Q: The target is the bacterial protein SlyX, with this sequence: MKDRIIELELRFMHQEQTIQELNETVYRQEQIIARLEQGFSMISEQLRTLDPSTTRDPDEEERPPHY

The starting design is a 94-residue minibinder: DSPLIRRLRRKADKLKAELRAELAKYDSGSPEAKHLRRQIAQVDLPTAGIVAIVRLAEAASGGDDELPRQIVEKGEAMLAKNAKYIIDQVRASQ

Here is the predicted structure of the unmutated complex.
Amino acid sequence: MKDRIIELELRFMHQEQTIQELNETVYRQEQIIARLEQGFSMISEQLRTLDPSTTRDPDEEERPPHY
Amino acid sequence: DSPLIRRLRRKADKLKAELRAELAKYDSGSPEAKHLRRQIAQVDLPTAGIVAIVRLAEAASGGDDELPRQIVEKGEAMLAKNAKYIIDQVRASQ
């Protein structure tokens, strides 16, 4: 009875290690996705600065906010 | 809950608090924050598993607490090792 409980505990510890290895894989994937998103954002910003429609007319001054 | 199970739950709560303190150092949308939140949420599942095994050991051992205590010590060591590893991982990230 006690030897079966010890076996159960050892199997449980082994399964927890496997779950942590899977969590590590998910973390590496999340890091890759974050780097790709950052790269896409940087490229998108560069493209926006080349678009003539983003050039602000200097004569468009501040307007009072509506209340 | 037995004294050994209460001890184990306090350890799990302390480790979750350590992970939350680390979480506060990162932007909420960062991969580090996502990983820490997932790990905090997952502490309760292995804790419940260890509790179940401790209860079986207590029932099987009568008044002898040698086996239940050994299981608690191993469970605490596993939880602490996992928490330390996670903190080391996120601090090492780029």

How does it sit on the target?

A: Its second and third helices lie along a helix of SlyX. At one end, binder L56 and L67 meet target I5, K2 and I6. In the middle, binder I50, I53 and M78 cover the stretch around target F12 and M13. At the other end, binder P31, H35, R38 and Q89 gather around target Y27 and E30. All structures and outcomes here come from computation, and none from laboratory measurement.

Q: Binder A57, in helix 2, only grazes target I5. What does A57->F do?

A: Computed binding goes down sharply, and the mutant cannot be placed on the target with confidence. A rigid aromatic ring may be hard to fit so close to the target helix.

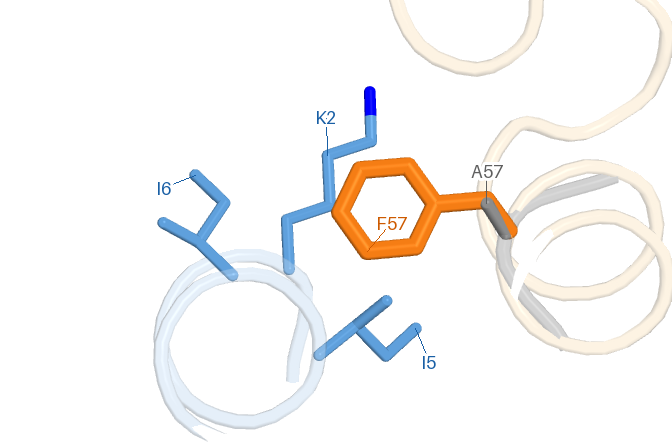
A57->F laid onto the earlier design's pose near target K2, I5 and I6, with the old side chain gray, the new one orange and target residues blue. Each close-up shows one of several predicted models, with close polar atoms joined by dashes; the text follows the consensus of the predictions, so the two can differ.

Q: Binder I53, also in helix 2, rests against target L8, E9 and F12. What about I53->N?

A: This replacement is expected to help, and the mutant becomes the incumbent, the design on which further replacements are made. N53 only brushes target I5, L8, E9 and F12, but binder M78 now reaches F12, and binder E32 packs against target Y27 and hydrogen bonds to it. Removing the branched side chain may let the helices settle better along the target.

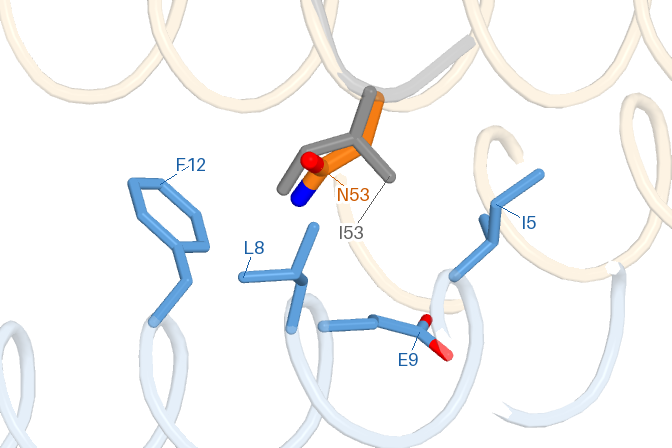
I53->N beside target I5, L8, E9 and F12.

Q: In helix 3, binder M78 lies across target F12, M13 and E16. How does M78->N fare?

A: It is expected to hurt badly. N78 holds no lasting contact with the target. The binder also loses the packing of I50 on target F12 and L67 on target I6, along with a salt bridge from D64 to target K2. The long, nonpolar methionine probably anchors the middle of the interface in a way a short amide cannot.

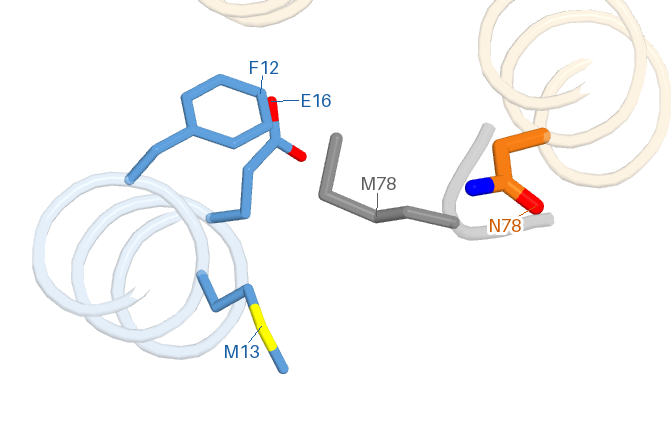
M78->N with target F12, M13 and E16.

Q: Binder E32, in helix 2, has both packing and a hydrogen bond with target Y27. What happens with E32->D?

A: Computed binding goes down. D32 keeps the hydrogen bond but gives up the packing. Since the charge is the same, the extra methylene of glutamate seems to matter for lying against the ring.

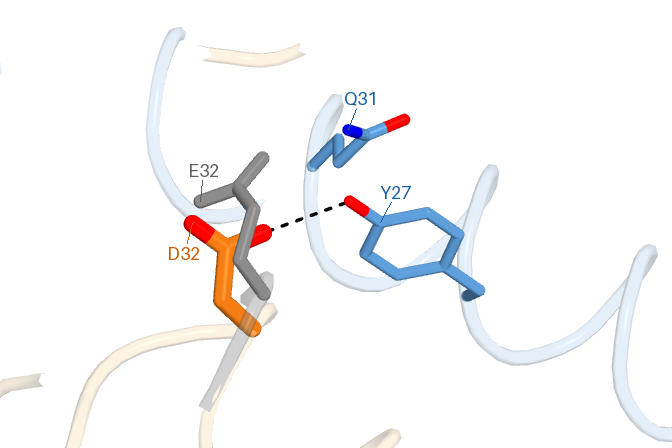
E32->D near target Y27 and Q31.

Q: And I86->Y, where the binder's helix 3 isoleucine just reaches target Q20?

A: That is expected to hurt. Y86 does pack against Q20, while binder Q39 gains contact with target N23 and binder V90 with target Y27. These added contacts do not explain the decline.

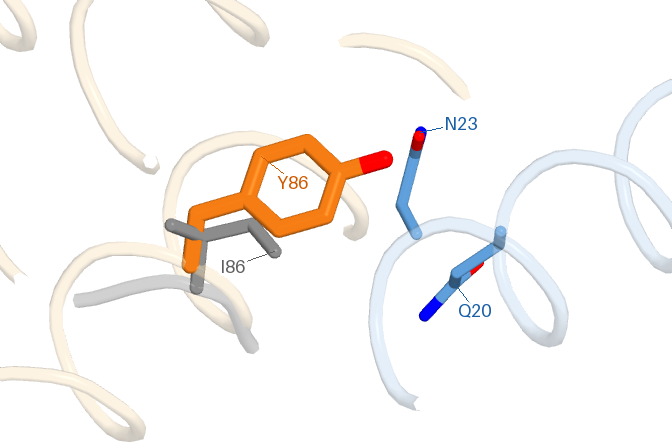
I86->Y next to target Q20 and N23.

Q: Binder L56, in helix 2, sits against target I5. What follows from L56->D?

A: Computed binding goes far down, and no reliable bound arrangement emerges. Aspartate likely removes a hydrophobic contact and puts a charge beside a side chain that cannot compensate for its loss of water.

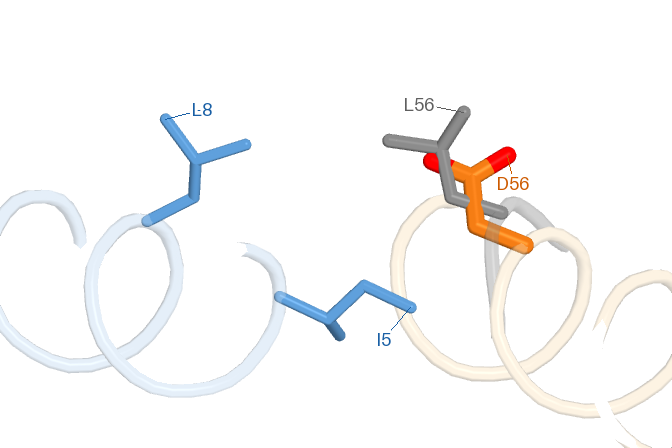
L56->D alongside target I5 and L8.

Q: Binder S61, in helix 2, makes faint contact with target K2. How does S61->F compare with the incumbent?

A: Its computed binding goes down. F61 packs against target M1, K2 and I5, and the salt bridge to K2 passes from binder D64 to D65. The ring may disturb the neighboring binder loop, though the contacts alone give no clear cause.

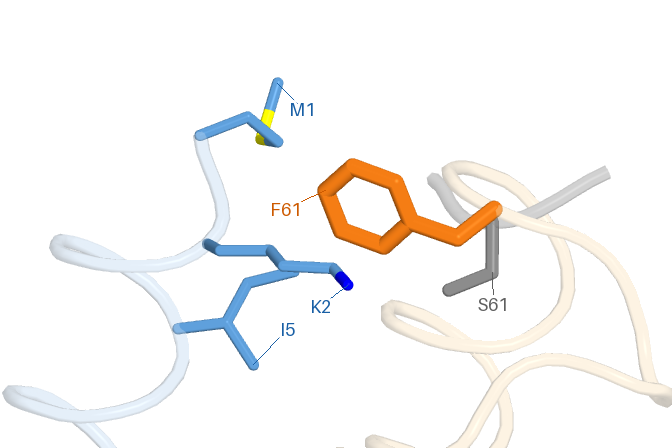
S61->F with target M1, K2 and I5.

Q: Back at binder A57, with its light touch on target I5, what does A57->I give?

A: The replacement is expected to hurt severely, and the mutant has no dependable pose. Isoleucine branches right next to the backbone, so it may share with phenylalanine a bulk that cannot bend out of the way.

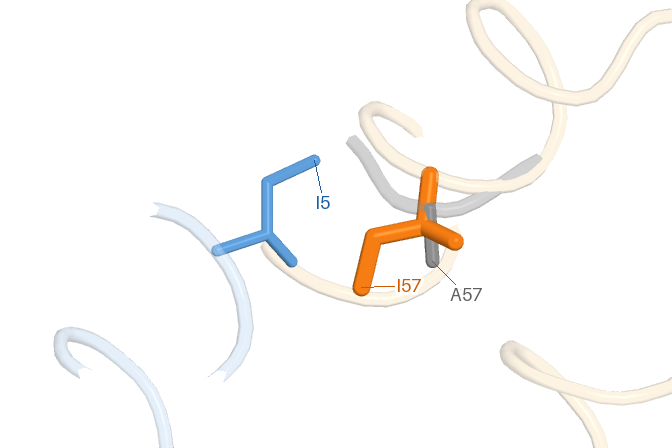
A57->I beside target I5.

Q: Binder H35, in helix 2, leans on target N23 and Y27. What is the result of H35->T?

A: Computed binding goes down steeply, leaving no trustworthy model of the complex. The flat histidine ring plausibly fits against N23 and Y27 in a way that the shorter threonine cannot copy.

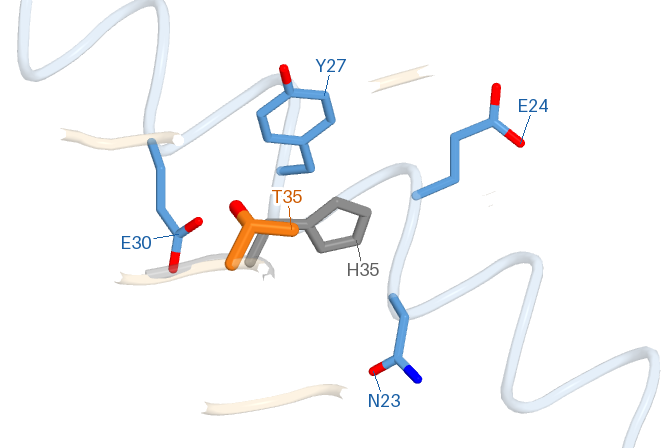
H35->T laid onto the earlier design's pose, near target N23, E24, Y27 and E30.

Q: Binder K74, in helix 3, pairs with target E9 in the starting design but only skims E9 and M13 in the incumbent. What about K74->R?

A: Computed binding goes up, and this mutant, which also carries N53, is the new incumbent. R74 forms a salt bridge with E9, and binder I71 packs against that same glutamate. Arginine's longer reach and broad charged group probably make the pairing easier.

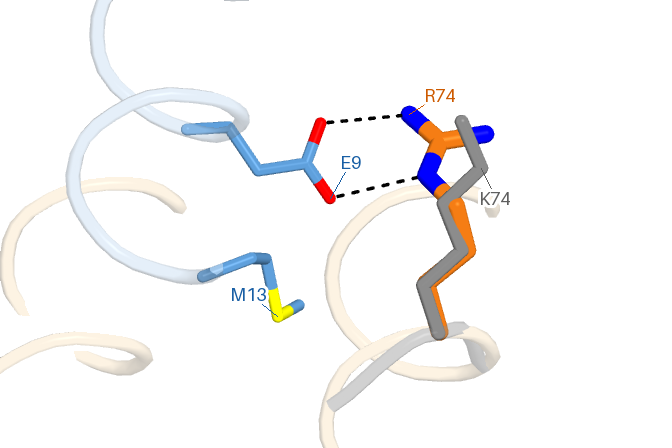
K74->R with target E9 and M13.

Q: Binder P46 sits within helix 2, against target E16. What does P46->S change?

A: It is expected to help, so S46 joins N53 and R74 in the incumbent. The serine hydrogen bonds to E16, while binder Q42 trades its hydrogen bond to target N23 for packing on target I19. A hydroxyl suits a carboxylate partner, and removing proline may also relax the helix. This mutant cannot separate the two effects.

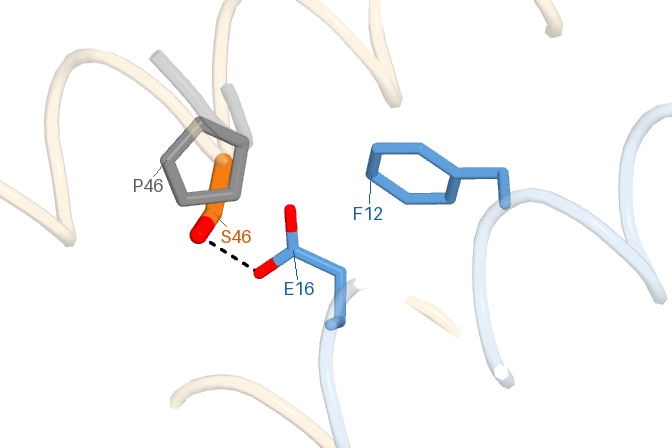
P46->S near target F12 and E16.

Q: In helix 2, binder A60 is in marginal contact with target M1, K2 and I5. How does A60->K do?

A: Computed binding stays about level, and the incumbent keeps its alanine. K60 lies against M1 and I5, and binder L67 also reaches I5. Extra contact at this edge of the interface apparently adds little.

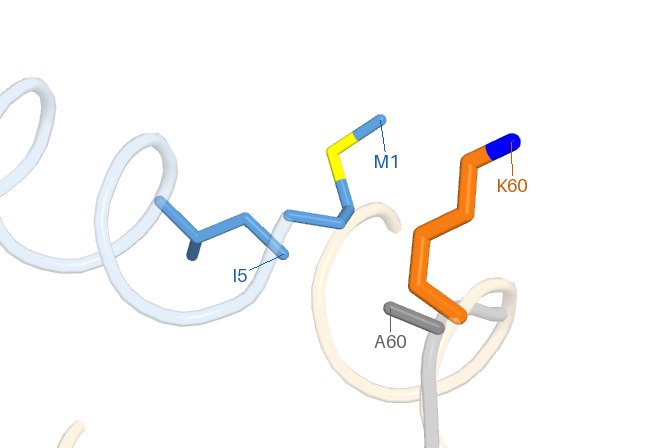
A60->K next to target M1 and I5.

Q: What if binder H35, the residue against target N23 and Y27, undergoes H35->D?

A: That is expected to hurt greatly, and the binder's placement becomes uncertain. Aspartate lacks the ring and may also be repelled by target E30. As neutral threonine is also very costly, loss of the histidine's fit is the simpler shared explanation.

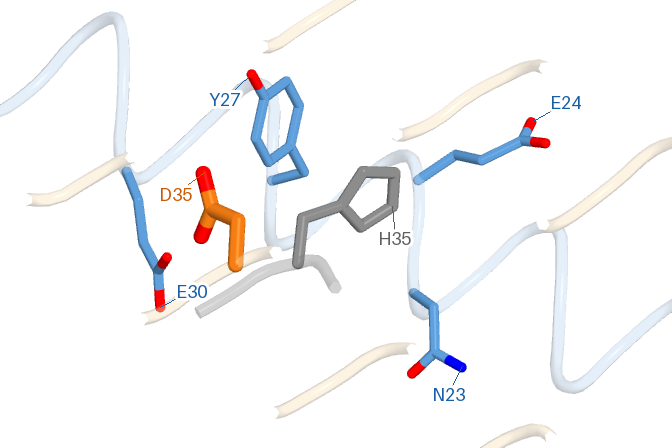
H35->D among target N23, E24, Y27 and E30.

Q: Binder I86 still only brushes target Q20. What comes of I86->V?

A: There is no real change in computed binding, so I86 stays. Valine touches Q20 just as lightly. The position seems to accept a smaller aliphatic side chain more readily than a large aromatic one.

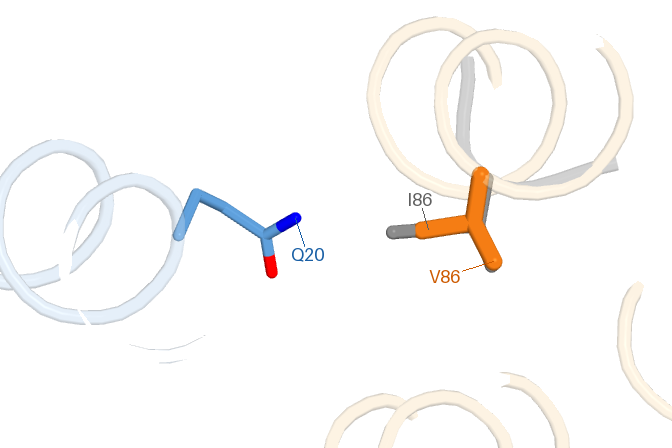
I86->V beside target Q20.

Q: Binder N82, in helix 3, rests on target Q20. How does N82->Y turn out?

A: It is expected neither to help nor to hurt, and it is not carried forward. Y82 spreads over target E16, Q17 and Q20 and hydrogen bonds to Q17. The cost of taking water away from these polar residues may offset the new contacts.

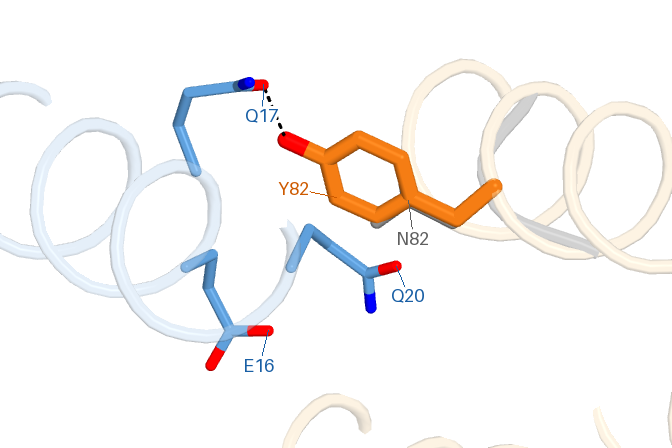
N82->Y with target E16, Q17 and Q20.

Q: And A57->M, at the binder alanine that scarcely meets target I5?

A: Computed binding holds roughly steady, and the incumbent stands. M57 packs against target K2, I5 and I6. Binder N53 gains packing on target E9, and binder I71 takes over from L67 on target I6. Flexible, unbranched methionine may find room where phenylalanine and isoleucine cannot, although this mutant also has R74 and S46, which those two lack.

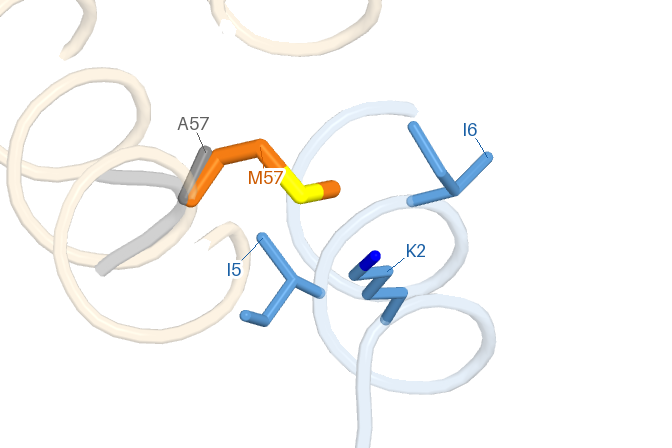
A57->M near target K2, I5 and I6.

Q: Binder S61 remains at the fringe of target K2. What does S61->R do?

A: It leaves computed binding about where it is, so serine is kept. R61 makes no persistent contact with the target, though binder L67 picks up target I5. Arginine probably points into solvent, whereas phenylalanine here presses onto the target.

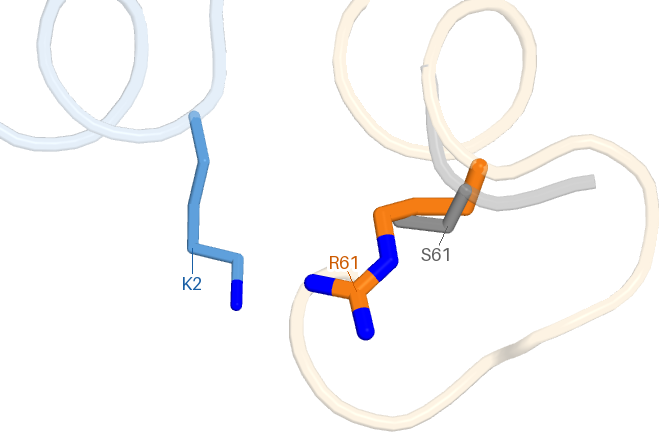
S61->R alongside target K2.

Q: Which design ranks highest overall?

A: The incumbent carrying I53->N, K74->R and P46->S, whose computed binding is far above that of the start and whose interface is predicted with confidence. Its sequence is: DSPLIRRLRRKADKLKAELRAELAKYDSGSPEAKHLRRQIAQVDLSTAGIVANVRLAEAASGGDDELPRQIVERGEAMLAKNAKYIIDQVRASQ

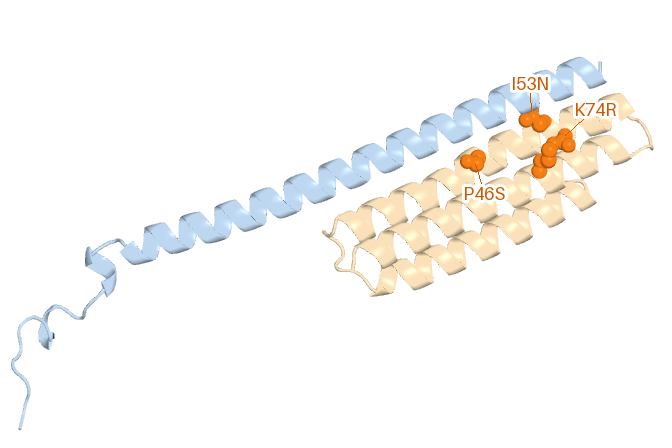
The whole final complex, with the target pale blue, the binder pale orange and the side chains that differ from the start as orange spheres.

Q: What does this target want from a binder?

A: The predictions favor nonpolar side chains over the target's hydrophobic patches, notably binder L56 on target I5 and binder M78 across target F12 and M13. Around target Y27, they favor the ring of binder H35 and the full length of binder E32. Short polar or charged replacements at binder positions 35, 56 and 78 are among the most damaging to computed binding.

For the target's acidic residues, the predictions prefer well-placed polar partners: arginine at binder position 74 for target E9, and serine over proline at binder position 46 for target E16. At binder position 53, a lightly touching asparagine ranks above a packed isoleucine.

They disfavor phenylalanine or isoleucine at binder position 57, phenylalanine at 61 and tyrosine at 86. More contact is not enough in itself, since larger side chains at binder positions 57, 60, 61, 82 and 86 can all touch more of the target without raising computed binding.